Reading a nanobody's interface with a 3'-5' exonuclease

The target is a 3'-5' exonuclease from Bacteroidota, or possibly one domain of it. Its sequence is: MTYPETISKEELAQLPKAVYTGKIIVVRDEETLDEWLPLLQKSPIIGFDTETKPNFKKGEVNGIALLQLATSDIALLIKVKELGLPRKLLNFLQNPNFIKVGAAIHDDIKSLKKIRRFTPEGFIDLQSIVPEHGITSVSVRKMAGIVLRVKVSKSQQLSNWDLPDLSEAQQQYAAIDAWACQQIYIKLLKSKIPQ

The site spans helices, strands and loops, mixing hydrophobic side chains with polar and charged groups.

The binder is a nanobody whose starting sequence is: QVQLQESGGGSVQPGGSLTLSCAASGYTKNTIFDGWFRQAPGKENEGVAAIFIRNGITTYADSVKGRFTISRDNAKDTVYLRMNSLKPEDTAIYYCASIELGKKKHSHKRYWGQGTQVTVSS

This is the structural model for those sequences.
């Protein structure tokens, strides 16, 4: 499979809208994490993303509000300001047998390490992968358009992720961003031909 | 460097069985999974099966589920593809592949064998 280098805004607008059809679980406590994390771990490849409330004041730095881990079947939206990073979650993030795939993940990992120290293992950054497929567009929206032929919305990007209850739109947005990264990586793995 | 060498290809009649082997060397702690791909004449490359080295989780293409089994001998770093109930559409060159996590920028490296021919014909 050969992919275009880029995709225009006009082409993106014409693509079918991405919709997450798996089960979305908002995780606020260890009991919920213990129940659902094992089901997520039935896949060796998991989509990864974070959300942070936008800074509107000069000098203000907001911490990560949400950690998303997604497969086609289940998306965990983990409210890390309420839950922190308990041992089972840290063990997952440190386990190289589970591949966590995101886009531009350096700062996400750095910010998670400010919550609790850990040694990240098994992380893949799509921005480091897509060039081998001839793709120079590195945003999740563009990579999803190029690789998956779907439109991923930006509508909730600047929303307030610190709110106690996430809206349905926020939940869909957060799940789709992580899930798209998983799907992009899986499809790229299948399309590469020997050199 | 990871090196992969396939063997076990050949000709078989429909309904027959073959087992492919992939002997590997040069694996590191960052080598994460092995897989089998195939390319039929005039068709695009297709992932067939994959196995994650440390946890043993396997995946299969829908076209081979129930007929093909991927497995590993961890002591020998050898990956197998047992192919039962073979059909003419399984005719292809079969490639062993391996993925290693990259050292920088959360990348990966892909390694391929040279391929082995499987032909299913009456």
């Amino acid at each position: 499979m050969t992919y275009p280098e880029t995709i225009s805004k006009e082409e993106l607008a014409q693509l079918p809208k991405a919709v997450y059809t798996g089960k979305i679980i908002v995780v606020r406590d260890e009991e919920t994490l213990d129940e659902w994390l094992p089901l997520l771990q039935k896949s060796p490849i998991i989509g990864f993303d974070t959300e942070t409330k936008p800074n509107f004041k000069k000098g203000e730095v907001n911490g990560i509000a949400l950690l998303q881990l997604a497969t086609s079947d289940i998306a965990l939206l983990i409210k890390v300001k309420e839950l922190g990073l308990p041992r089972k979650l840290l063990n997952f993030l440190q386990n190289p047998n589970f591949i966590k795939v995101g886009a531009a993940i350096h700062d996400d990992i750095k910010s998670l390490k400010k919550i609790r120290r850990f040694t990240p293992e098994g992380f893949i950054d799509l921005q480091s992968i897509v060039p081998e497929h001839g793709i120079t567009s590195v945003s999740v929206r563009k990579m999803a358009g190029i690789v998956l032929r779907v439109k991923v919305s930006k509508s909730q990007q600047l929303s307030n992720w610190d709110l106690p209850d996430l809206s349905e739109a926020q939940q869909q947005y957060a799940a789709i961003d992580a899930w798209a990264c998983q799907q992009i990586y899986i499809k790229l793995l299948k399309s590469k031909i020997p050199q | 460097q990871v090196q992969l060498q396939e063997s076990g290809g050949g000709s078989v009649q429909p309904g027959g069985s073959l087992t492919l082997s992939c002997a590997a060397s040069g694996y590191t702690k960052n080598t994460i999974f092995d897989g089998w791909f195939r390319q039929a004449p005039g068709k695009e490359n297709e992932g067939v099966a994959a196995i994650f080295i440390r946890n043993g989780i396997t995946t299969y293409a829908d076209s081979v589920k129930g007929r093909f089994t991927i497995s590993r001998d961890n002591a020998k770093d050898t990956v197998y593809l047992r192919m039962n109930s073979l059909k003419p559409e399984d005719t292809a060159i079969y490639y062993c592949a391996s993925i290693e996590l990259g050292k920088k920028k959360h990348s990966h490296k892909r390694y391929w064998g040279q391929g082995t021919q499987v032909t299913v014909s009456s």

Numbering is sequential along each chain, not by an antibody scheme. All structures and outcomes here are computed, so they are plausible but untested.

Trial 1 is Lys105Ser in CDR3, the binder's third binding loop. The lysine's backbone hydrogen-bonds to target Ser128. Would this variant outcompete the starting design, our first running best?

Prediction: Plausibly not; they look evenly matched. Serine keeps the bond, which needs no particular side chain.

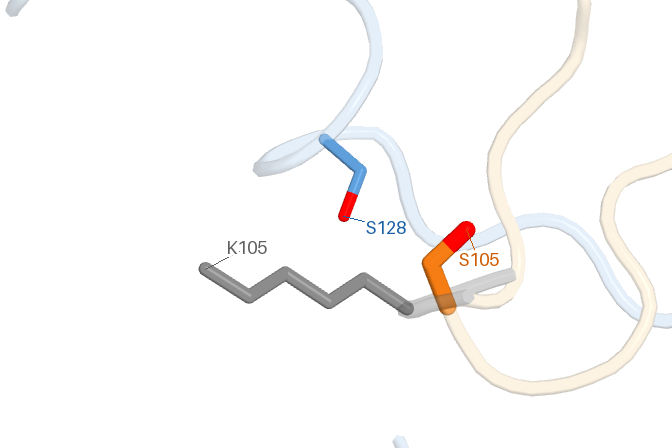
Lys105Ser beside target Ser128, with the old side chain gray, the new one orange and the target's residues blue. The close-ups each come from a single predicted structure, whose polar contacts are dashed; the text follows the consensus of the predictions, so the two can differ.

Trial 2 is Arg110Lys in CDR3. The arginine hydrogen-bonds to the backbone of target Leu188 and Leu189 and rests against Leu189. True or false: the variant and the running best bind about equally?

Prediction: True. Lysine keeps the Leu189 bond and leans on target Ile193, so another long, positive side chain seems to serve.

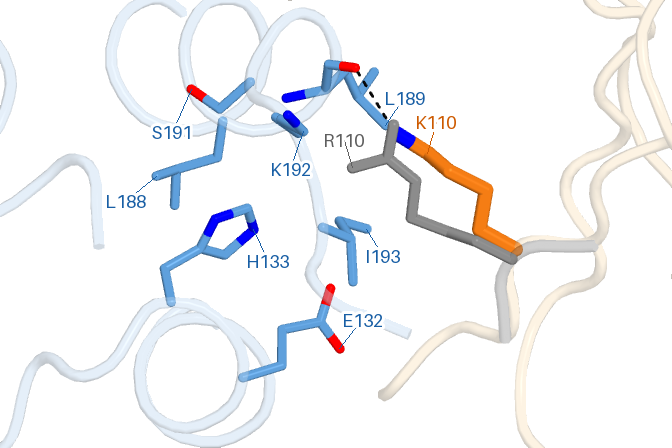
Arg110Lys with target Leu188, Leu189 and Ile193.

Trial 3 is Ile99Glu in CDR3, where the binder's isoleucine sits against target Leu189. Is this swap likely to hurt the interaction?

Prediction: Yes, severely. The variant cannot be placed reliably, perhaps because a charge is costly beside that hydrophobic leucine.

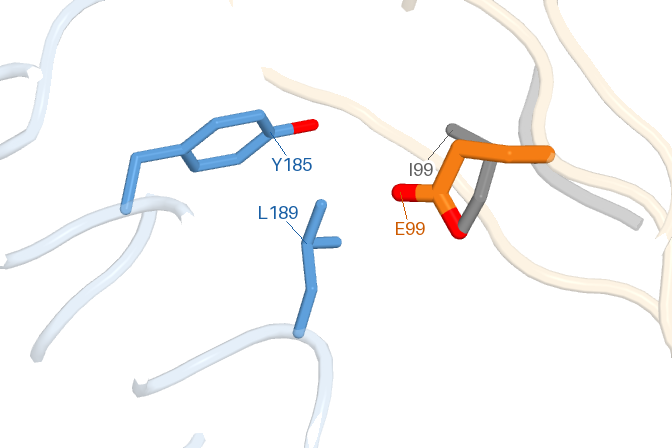
Binder Ile99Glu with target Tyr185 and Leu189.

Trial 4 is His108Phe in CDR3. The histidine lies against target Ile129 and Tyr185 and hydrogen-bonds to Glu132 and Tyr185. Would the variant outcompete the running best?

Prediction: No, plausibly it would lose by far. No dependable binding arrangement emerges. Phenylalanine offers a ring but lacks histidine's hydrogen-bonding nitrogens, which probably matter here.

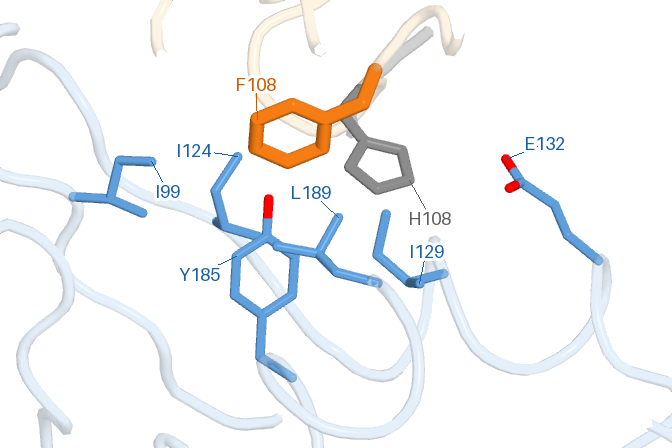
His108Phe with target Ile129, Glu132 and Tyr185.

Trial 5 is Ser107Trp in CDR3, where serine only grazes target Ile124, Ser128 and Ile129. True or false: binding stays about equal?

Prediction: False; the variant binds worse. Tryptophan touches the same residues just as lightly, so the contacts do not explain the loss.

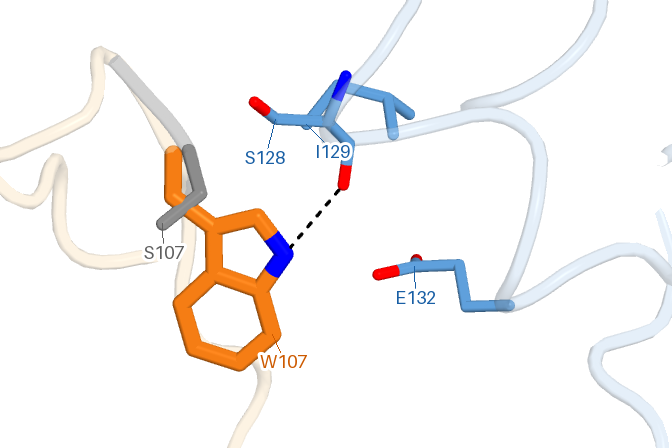
Ser107Trp with target Ser128, Ile129 and Glu132.

Trial 6 is Phe52Lys in CDR2, whose ring rests on target Pro44 and Ile45. Is it likely to hurt?

Prediction: Yes, it likely does. Lysine touches target Pro44 and Asn97 and bonds to Asn97's backbone, but leaves Ile45. Binder Ile57 loses target Pro44, while binder Phe33 shifts from target Leu189 to Pro44 and Ile99. A ring probably suits this nonpolar patch better than a charge.

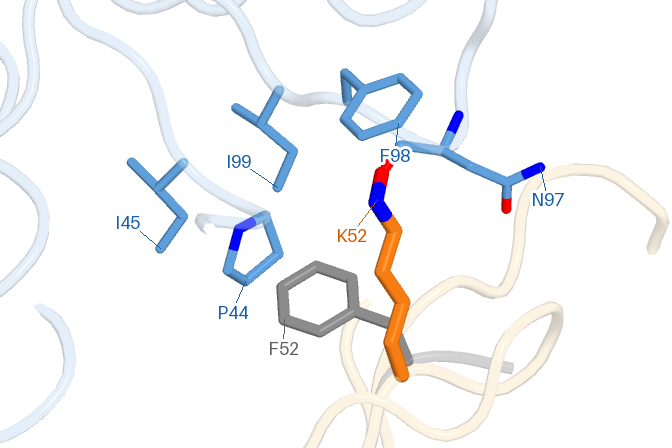
Phe52Lys with target Pro44, Ile45 and Asn97.

Trial 7 is His106Gly in CDR3. The histidine contacts target Ile105, Phe123, Ile124 and Asp125, with a backbone-to-backbone hydrogen bond to Asp125. Would the variant beat the running best?

Prediction: Plausibly not; they look level. The packing disappears, as does binder Lys105's bond to target Ser128, but the Asp125 bond survives. The backbone may matter more than the side chain here.

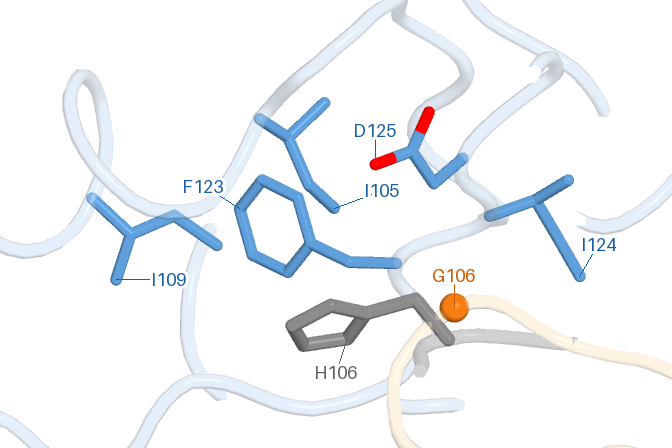
His106Gly with target Ile105, Phe123, Ile124 and Asp125.

Trial 8 is Asn55Tyr in CDR2, where asparagine just brushes target Asn97. True or false: the variant and the running best bind about equally?

Prediction: True. Tyrosine hydrogen-bonds to target Asn95 and lies against Asn97 and Phe98, yet these added contacts bring no clear gain.

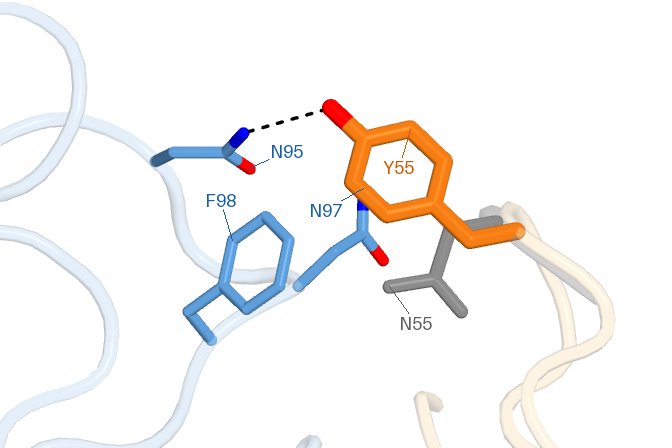
Asn55Tyr with target Asn95, Asn97 and Phe98.

Trial 9 is Phe33Leu in CDR1, where the ring presses on target Leu189. Is it likely to hurt the interaction?

Prediction: No, it should actually help, and the variant becomes the running best. Leucine only skims Leu189, so the contacts do not explain the gain; a smaller hydrophobic residue may simply fit more easily.

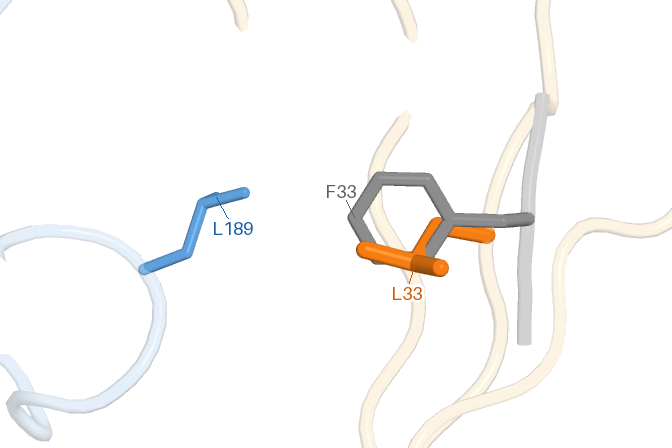
Phe33Leu with target Leu189.

Trial 10 is Leu101Gly in CDR3, where leucine nestles against target Ile124. Would this variant outcompete the running best?

Prediction: No, plausibly it would lose heavily. Its position on the target becomes uncertain. Glycine removes a hydrophobic contact and may also loosen the loop.

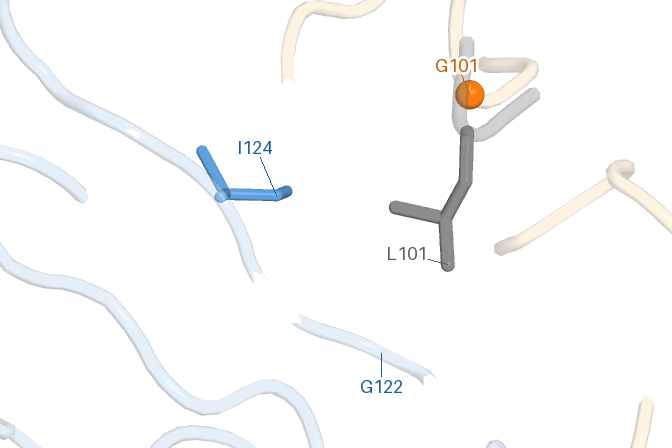
Leu101Gly with target Gly122 and Ile124.

Trial 11 is Arg110Ser. The binder's arginine now bonds to the backbone of target Leu188, Leu189 and Ser191 and lies along Leu189 and Ile193. True or false: binding stays about equal?

Prediction: False; the variant binds far worse. Serine retains only a faint touch on Ile193. Unlike lysine, it seems too short to reach the target's backbone.

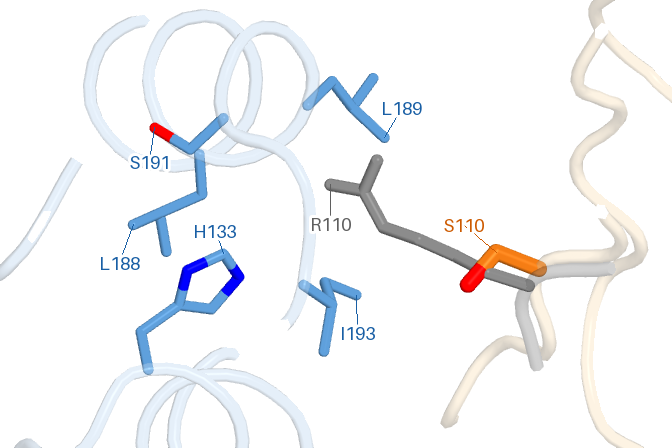
Arg110Ser with target Leu188, Leu189, Ser191 and Ile193.

Trial 12 repeats Lys105Ser, now in the binder carrying Leu33. The lysine's backbone still bonds to target Ser128. Is the swap likely to hurt?

Prediction: No, the interaction probably stays the same. That bond persists and binder Ser107 adds one to Ser128's backbone, without clear benefit. The swap is not kept.

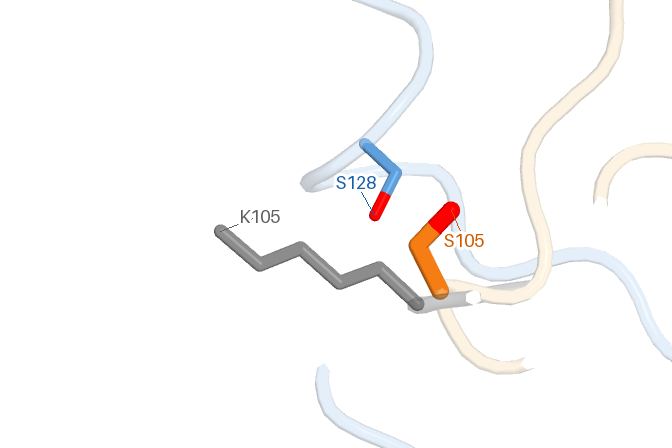
Lys105Ser with target Ser128.

Trial 13 is His106Glu. The binder's histidine still touches target Ile105, Phe123, Ile124 and Asp125 and shares a backbone bond with Asp125. Would the variant outcompete the running best?

Prediction: No, plausibly it would fall far behind, although glutamate keeps all those contacts. Since glycine is tolerated, the likely trouble is a negative charge beside Asp125 and its hydrophobic neighbors.

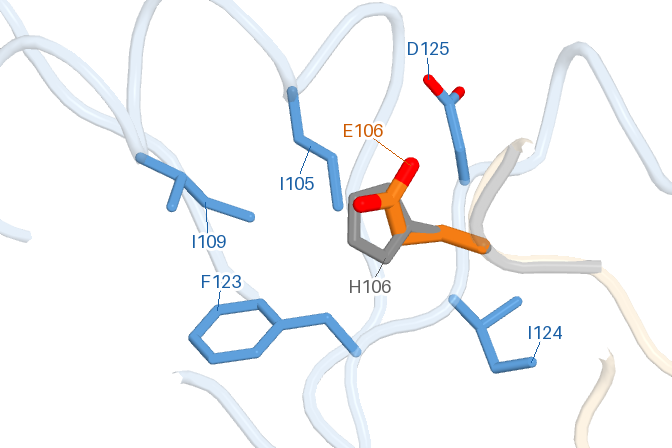
His106Glu with target Ile105, Phe123, Ile124 and Asp125.

Trial 14 is Ile99Val, at the binder isoleucine that meets target Leu189. True or false: the variant and the running best bind about equally?

Prediction: False; the variant binds better and is carried forward. Valine only lightly touches target Tyr185 and Leu189. It may ease crowding while staying nonpolar, unlike glutamate, though the contacts alone do not show why it wins.

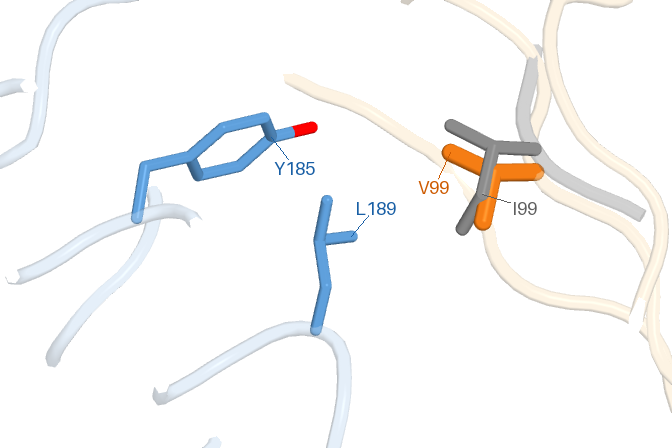
Binder Ile99Val with target Tyr185 and Leu189.

Trial 15 is Ile32Phe in CDR1, where isoleucine rests on the target's own Ile99. Is it likely to hurt?

Prediction: No, it should help, and the swap joins the running best. Phenylalanine reaches both target Ile99 and Tyr185, probably covering this hydrophobic surface more fully. Binder Val99 now packs against target Leu189, binder Leu101 reaches target Gly122, and binder Glu44 bonds to the backbone of target Met1.

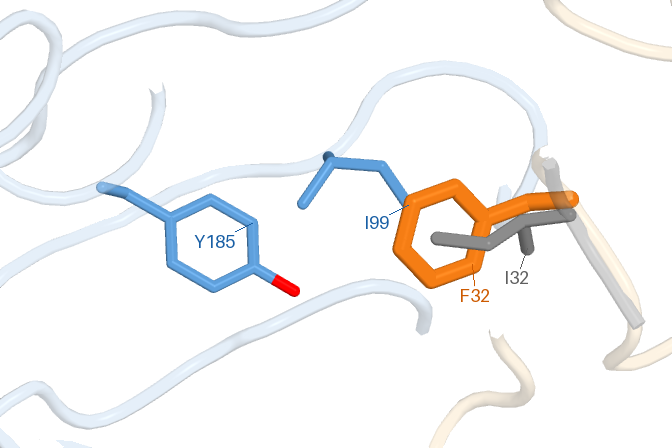
Ile32Phe with target Ile99 and Tyr185.

Trial 16 is Leu33Glu, at a binder leucine that now sits against target Leu189. Would the variant outcompete the running best?

Prediction: No, plausibly it would lose. Glutamate hardly reaches Leu189, and binder Arg110 loses its bond to target Leu188. This spot seems to prefer a nonpolar side chain.

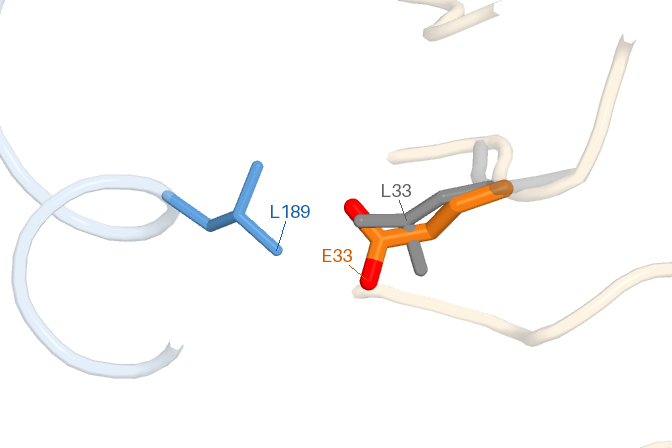
Leu33Glu with target Leu189.

Trial 17 is His108Leu. The binder's histidine still meets target Ile129 and Tyr185 and bonds to Glu132 and Tyr185. True or false: binding stays about equal?

Prediction: False; the variant binds far worse, with no trustworthy placement. Like phenylalanine, leucine cannot make histidine's hydrogen bonds, again suggesting that hydrophobic bulk is not enough.

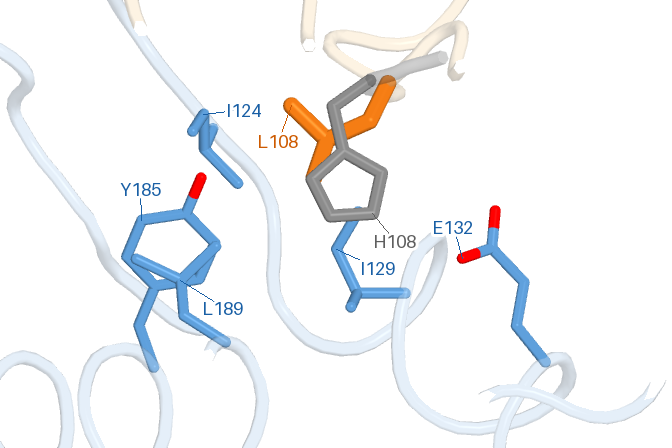
His108Leu with target Ile129, Glu132 and Tyr185.

The overall best combines Ile32Phe, Phe33Leu and Ile99Val. It is predicted to bind far better than the start, with a confidently modelled interface. Its sequence is: QVQLQESGGGSVQPGGSLTLSCAASGYTKNTFLDGWFRQAPGKENEGVAAIFIRNGITTYADSVKGRFTISRDNAKDTVYLRMNSLKPEDTAIYYCASVELGKKKHSHKRYWGQGTQVTVSS

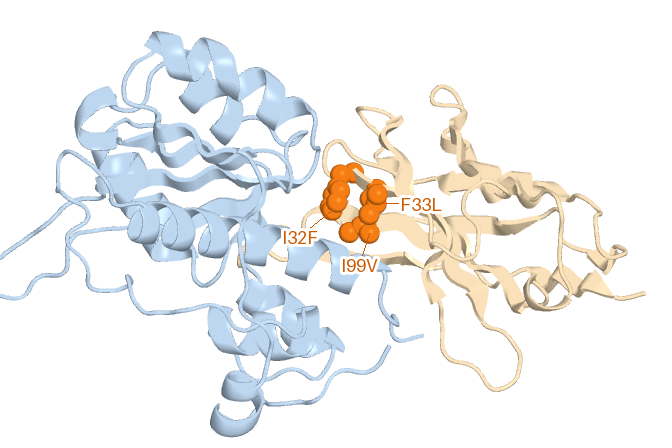
The final complex, with the target pale blue, the binder pale orange and the side chains changed by Ile32Phe, Phe33Leu and Ile99Val as orange spheres.

The predictions favor a binder that meets this target's hydrophobic patches with nonpolar side chains of suitable size. That means aromatic Phe32 over target Ile99 and Tyr185, Phe52 on target Pro44 and Ile45, Leu101 against target Ile124, and modestly sized Leu33 and Val99 beside target Leu189. They also favor two polar anchors on the binder: His108, bonding to target Glu132 and Tyr185, and a long, positive arginine or lysine at 110, reaching the backbone around target Leu189.

Binder positions 55 and 105 tolerate the swaps tried, and 106 can do without its side chain. The predictions argue against glutamate at binder positions 33, 99 or 106, lysine at 52, tryptophan at 107, purely hydrophobic replacements at 108, and very small residues at 101 or 110.